# Designing a minibinder for RluA

The target is the dual-specificity RNA pseudouridine synthase RluA from Pseudomonadota.

Target sequence: MPSEVTIVHLDEDLIAIDKPAGLLSVPGRGPDKQDCASGRVQARHPGALVVHRLDQATSGLLVFARHLAAQQALSRAFEQRQVQKHYVAVVWGDPGASGLIDLPLAADWPNRPRQLVDPVHGRPSQTAWQRLAFDGVQSRLALAPLTGRAHQLRVHLLAIGHPIVGDALYDPERPAPRLLLHAQALSLPHPQGQQLHLECPCPF

Starting binder, 75 residues: MDLDDEEFEELVELFEEYFEQIKEVEGITKFSKEDLEFVIRNFILLYVDFSEDDPEVKEKIVAALMRIYKDFIEQ

Co-folded model of the target and the binder:
């Protein structure tokens, strides 16, 4: 099939897709970074507008607005933490039954695009997690980031000693075919006012 | 830091494509100042990798794009 993406939800105000791992959310710089989720959505639905991003390596729910008023409403909902986000990840080791990671994050400017825990200048960042399974080597986690900082889940899980399986940037010595991180569900205020719940199946 | 002329021209070209899509979707030729500023700031947030960590660069880009596209502000 051509380079299309799976549409999870479509109405007059927004589009939600299941972004595959390895696809950029928006165009990058240079000719090799022009294939992206926004471009593929716009090919079928001209005028689709970006409201948030997923990391290139992360799969799952990505939402687009269909007009400016919806973009404003959705962007504000993300900014004001009115969007409830649920991810699934597989990590090395066993972090225990549940927890809250509350560690401030900042860009690692000399080593872009890396991020790091910065207790002095970092921006507040919180991630709740619950272990779903442990097989003796790896744990499957449900994750609920309360904030949306760049690479937040990846850096937070690394910081507690349990990096996500397949993280080429933060755990390069243990490669895997993909990053095992998936944006599985979103609950958000629809631009029309009602609460909308979106899900897509985890592919790992 | 300041973007060099080539970097800034690339940014403007990318914004032009983004802005054309918004104008087509909305069927409008003029924006309130607040709406144009939103469009520009949202573009920067989502398309400019380093802007969140350098507020001075961000504000310079906002001011420059507001100036370039001032004729689209309704009076």

All structures and binding outcomes here come from a prediction model, and none is measured.

## Side chains facing target L68

The first mutant, F38A, comes out far behind the starting design in the prediction. F38, on the binder's helix 2, lies against target L68, Q71, Q72 and S75. With alanine there, the model cannot place the binder reliably. A methyl group covers little of what a phenyl ring does, so the ring probably acts as an anchor.

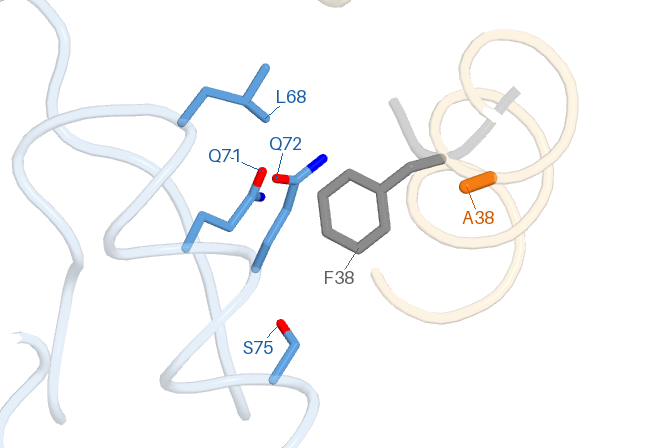
F38A beside target L68, Q71, Q72 and S75, with the old side chain in gray, the new one in orange and target residues in blue. These views use one predicted model apiece and draw its polar contacts as dashes; a bond that most other predictions lack is treated as absent in the text.

With E26F, predicted affinity falls. The glutamate, on helix 1, rests against target L68 and hydrogen-bonds to its backbone, whereas the mutant has no dependable binding mode. Phenylalanine could suit a leucine neighbour, but it cannot accept that hydrogen bond, which may be the more important job.

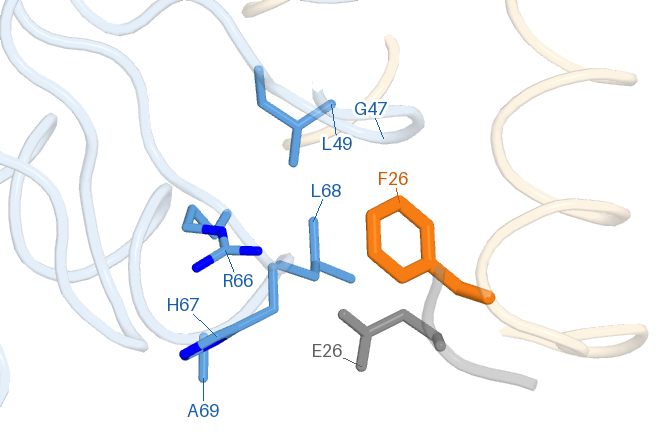
E26F with target G47, L49, R66, H67, L68 and A69.

## The end of helix 2

The double mutant L46F with S51N ranks better than the start. Binder L46 sits on target V50, V51 and H52 and makes a backbone hydrogen bond to R53. Phenylalanine keeps all this and also packs against R53. In the following binder loop, S51 has no lasting contact, while N51 reaches target W109.

Nearby, binder N42 trades its hydrogen bond to the target V50 backbone for one to Q71, and binder Y47 gains contact with V50. Binder D49 loses its salt bridge to target R53, and binder F50 eases away from W109. Broader packing may explain the gain, though neither mutation can be credited alone. Both enter the running best.

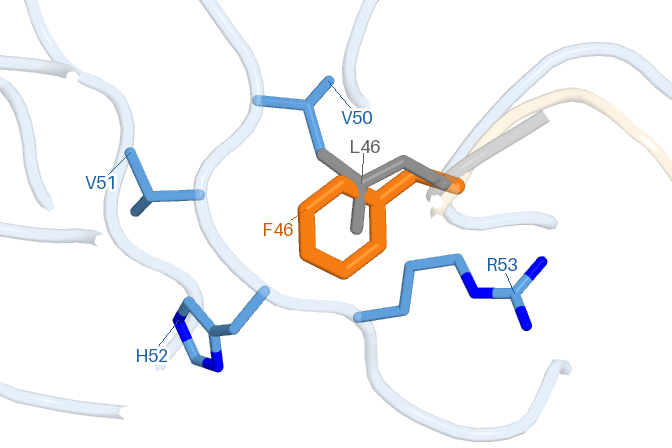
L46F with target V50, V51, H52 and R53.

## Helix 1 and the N-terminus

E7D is expected to be a weaker binder than the running best. Both glutamate and the shorter aspartate form a salt bridge from helix 1 to target R29, so the contacts do not explain the drop.

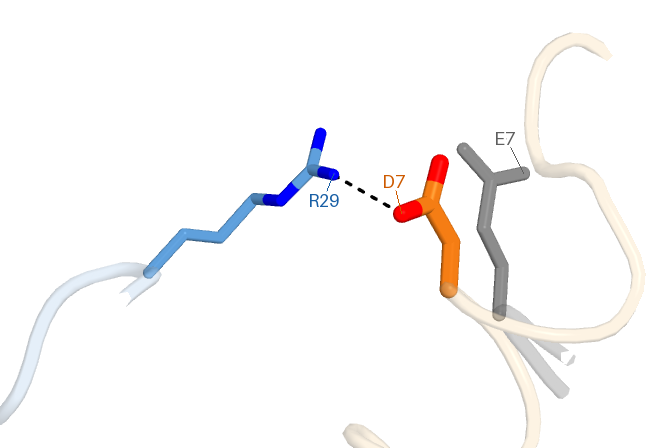
E7D with target R29.

Predicted affinity falls steeply with V25R. The valine, on helix 1, fits against target G47 and H67, and the mutant's placement becomes uncertain. A long, charged arginine is probably hard to accommodate where a compact nonpolar group sits close to the target.

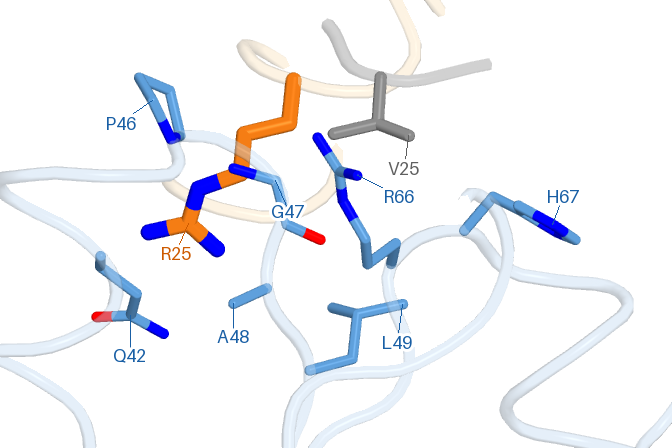
V25R with target Q42, P46, G47, A48, L49, R66 and H67.

D2K also ranks far worse. Neither side chain at this N-terminal loop position holds a steady contact with the target. Binder M1 picks up target W109, while binder V25 loses target H67 and binder F31 loses target L68. Added positive charge might be unwelcome near an arginine-rich surface, but no direct contact establishes that.

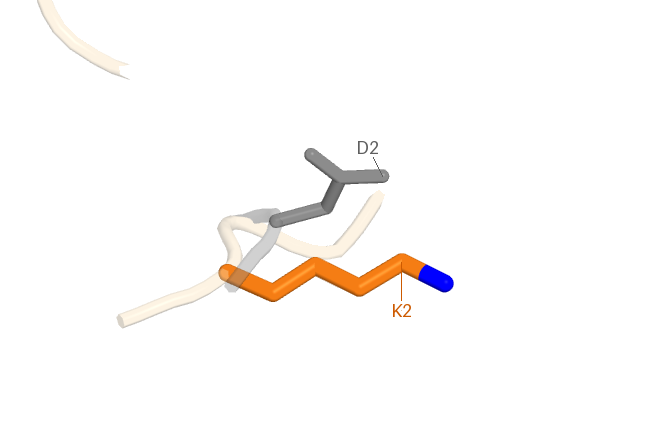
D2K, with no target residue near enough to draw.

## The rim around target L68

V39I comes out ahead in the prediction. Valine and isoleucine at this helix 2 position both touch target L68, and the extra carbon plausibly makes the hydrophobic fit snugger. Binder M1 also gains contact with target W109, although it does so in D2K too, so that contact is no guarantee of improvement. V39I joins L46F and S51N in the running best.

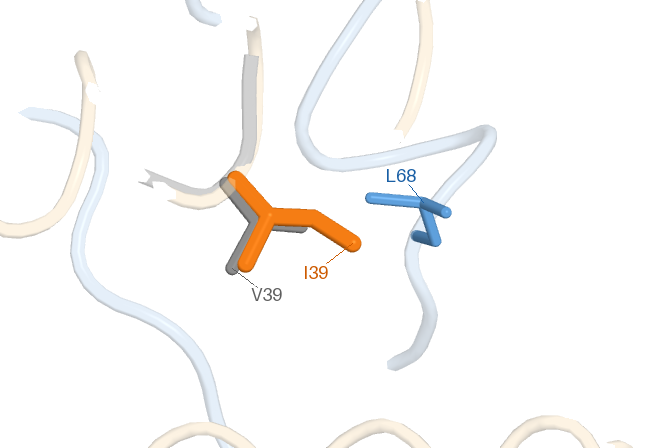
V39I with target L68.

For E26K, predicted affinity is much lower. The glutamate's packing and backbone hydrogen bond at target L68 give way to a complex the model cannot settle on. Lysine reverses the charge and, like phenylalanine, has no side-chain acceptor. Together, these mutants suggest that position 26 needs one.

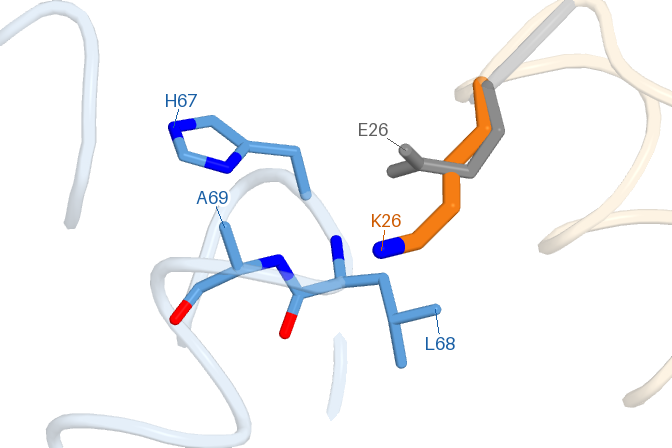
E26K, laid onto the earlier design's pose, with target H67, L68 and A69.

## Helix 2 and the loop that follows

Y47E is expected to be a far weaker binder. The tyrosine, on helix 2, spreads over target V26, P27 and V50. Glutamate retains only V50, adding a hydrogen bond to its backbone. Binder D49 gains a backbone hydrogen bond with target P27 and a salt bridge with R53, and binder Y18 meets target L49. Meanwhile, binder M1, E10 and V25 lose target W109, R29 and G47, respectively. The new polar bonds apparently cannot replace a ring covering a nonpolar patch.

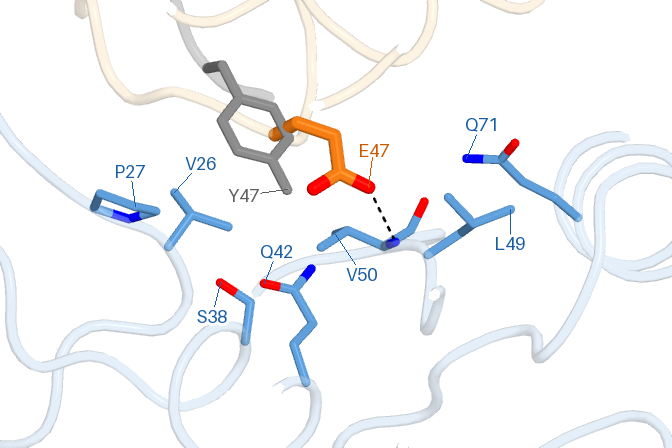
Y47E with target V26, P27, S38, Q42, L49, V50 and Q71.

Combining D35N and D53E puts the mutant far behind in the prediction. On helix 2, N35 preserves the aspartate's hydrogen bond to target Q72 but not its packing on L68. In the loop, D53 hydrogen-bonds to the target A107 backbone, whereas the longer E53 lies against W109 instead. Binder M1 and D49 lose W109, and binder E10 loses its salt bridge to target R29. These conservative swaps may disturb a precise fit, but their effects cannot be separated.

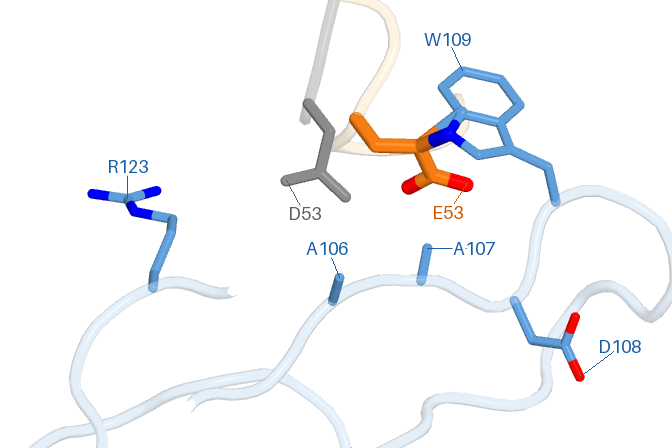
D53E with target A106, A107, D108, W109 and R123.

Predicted affinity drops sharply for F50I with D53V. Binder F50 only grazes target W109, and D53 holds the A107 backbone, while neither replacement keeps a steady contact. Binder D49 and N51 also leave W109, and binder E10 parts from target R29, although binder E52 gains packing and a salt bridge at target R112. The loop seems to lose its seating. Both mutants that replace D53 lose the A107 bond, which suggests it matters, but each carries another mutation.

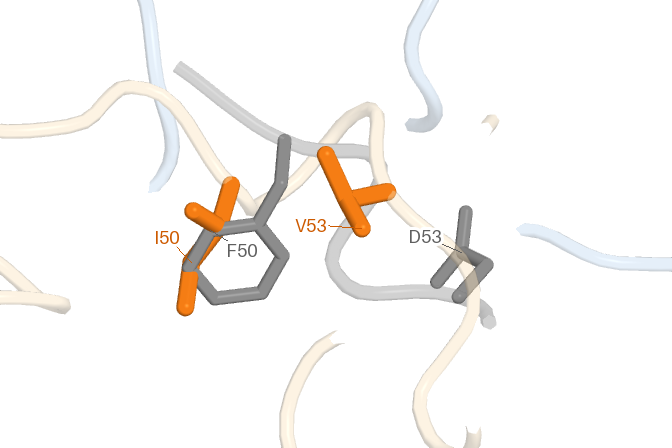
D53V and F50I, with the old binder laid onto the new pose and no target residue near enough to draw.

## Helix 1 near target G47

With Q21I, predicted affinity rises. In the running best, binder Q21 only brushes target Q42, having hydrogen-bonded to it in the starting design. Isoleucine instead packs against target G47. Glycine leaves the backbone accessible, and a branched nonpolar group probably covers it more usefully than a loosely engaged amide. Q21I is carried forward.

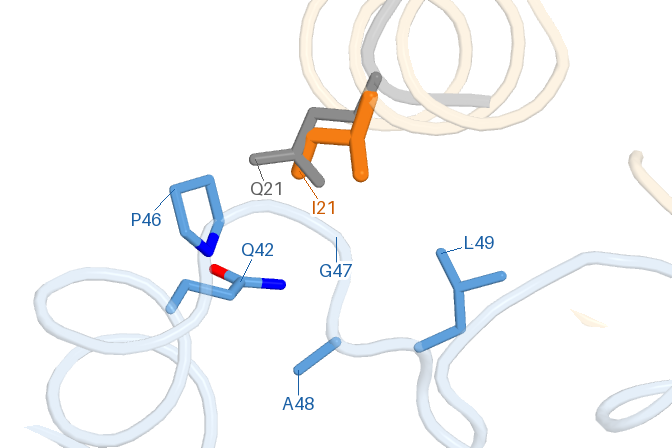
Q21I with target Q42, P46, G47, A48 and L49.

## Loop position 52 and helix position 38

E52K ranks worse than the running best. Binder E52 makes a backbone hydrogen bond to target R123. The mutant loses it and places lysine close to target R53, so repulsion between positive charges is a likely contributor.

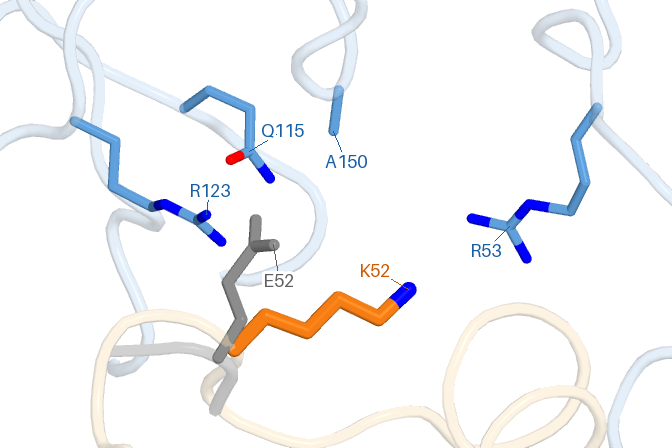
E52K with target R53, Q115, R123 and A150.

Predicted affinity is far lower for F38L with E52T. Of the phenylalanine's partners, target L68, Q71, Q72 and S75, leucine keeps only Q72. T52 loses the bond to target R123 and finds no stable substitute. Binder F31 and D35 lose target L68, and D35 also loses its hydrogen bond to Q72, while binder L14 and I22 gain target P27 and L68, respectively. The result agrees with F38A in suggesting a need for the ring, although E52T may share responsibility.

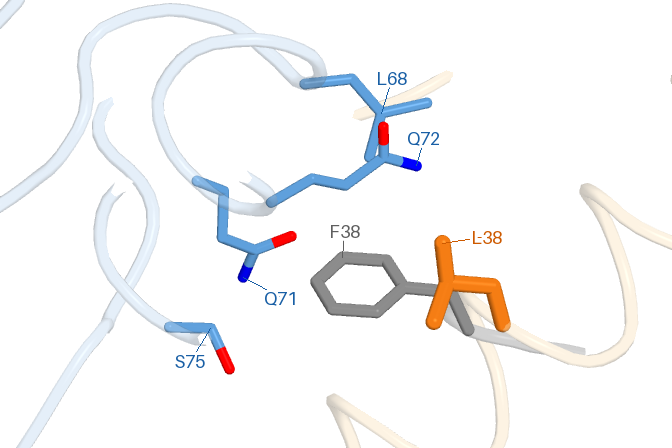
F38L with target L68, Q71, Q72 and S75.

F38W comes out behind in the prediction. Tryptophan touches the same target residues as phenylalanine, and binder I21 gains target L49. However, binder D35 loses target L68, and binder D53 loses its bond to the target A107 backbone. The larger ring may shift the binder slightly. Among the side chains tried here, phenylalanine appears the best size.

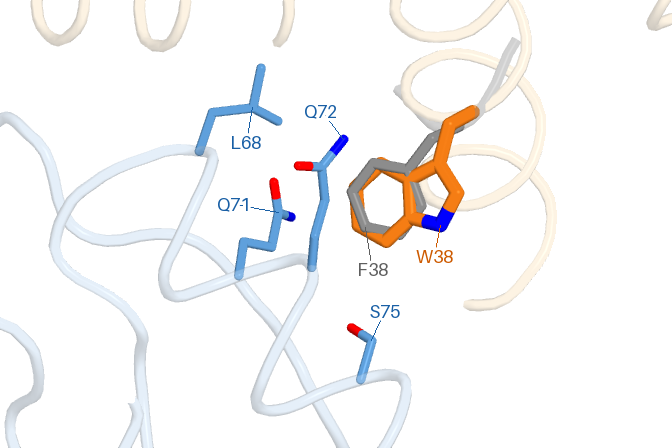
F38W with target L68, Q71, Q72 and S75.

## What RluA wants from a binder

The best design overall carries Q21I, V39I, L46F and S51N. It ranks far better than the start, and its interface is predicted with confidence.

Final binder: MDLDDEEFEELVELFEEYFEIIKEVEGITKFSKEDLEFIIRNFILFYVDFNEDDPEVKEKIVAALMRIYKDFIEQ

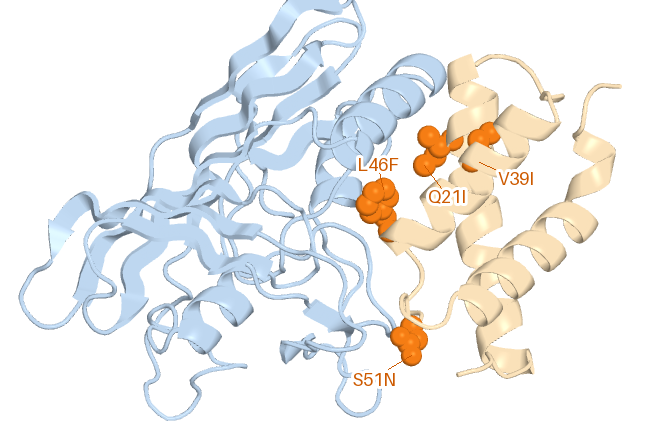
The whole final complex, with the target in pale blue, the binder in pale orange and side chains that differ from the start as orange spheres.

The predictions favor close packing around target L68, with phenylalanine at binder position 38, isoleucine at 39 and glutamate at 26 to bond with the backbone. Against target G47, they favor branched nonpolar side chains, binder I21 and V25. The patch of target V26, P27 and V50 suits the aromatic binder Y47. Binder F46, over target V50 to R53, and N51, at target W109, are supported as a pair. Binder Y18 and N42 hydrogen-bond to target Q71, though neither is tested by mutation.

The predictions also favor retaining the binder's acids at 2, 7 and 52 and, less certainly, at 35 and 53. They argue against shrinking or enlarging F38, replacing Y47 with an acid, giving up the acceptor at 26, or placing positive charge at 2, 25, 26 or 52.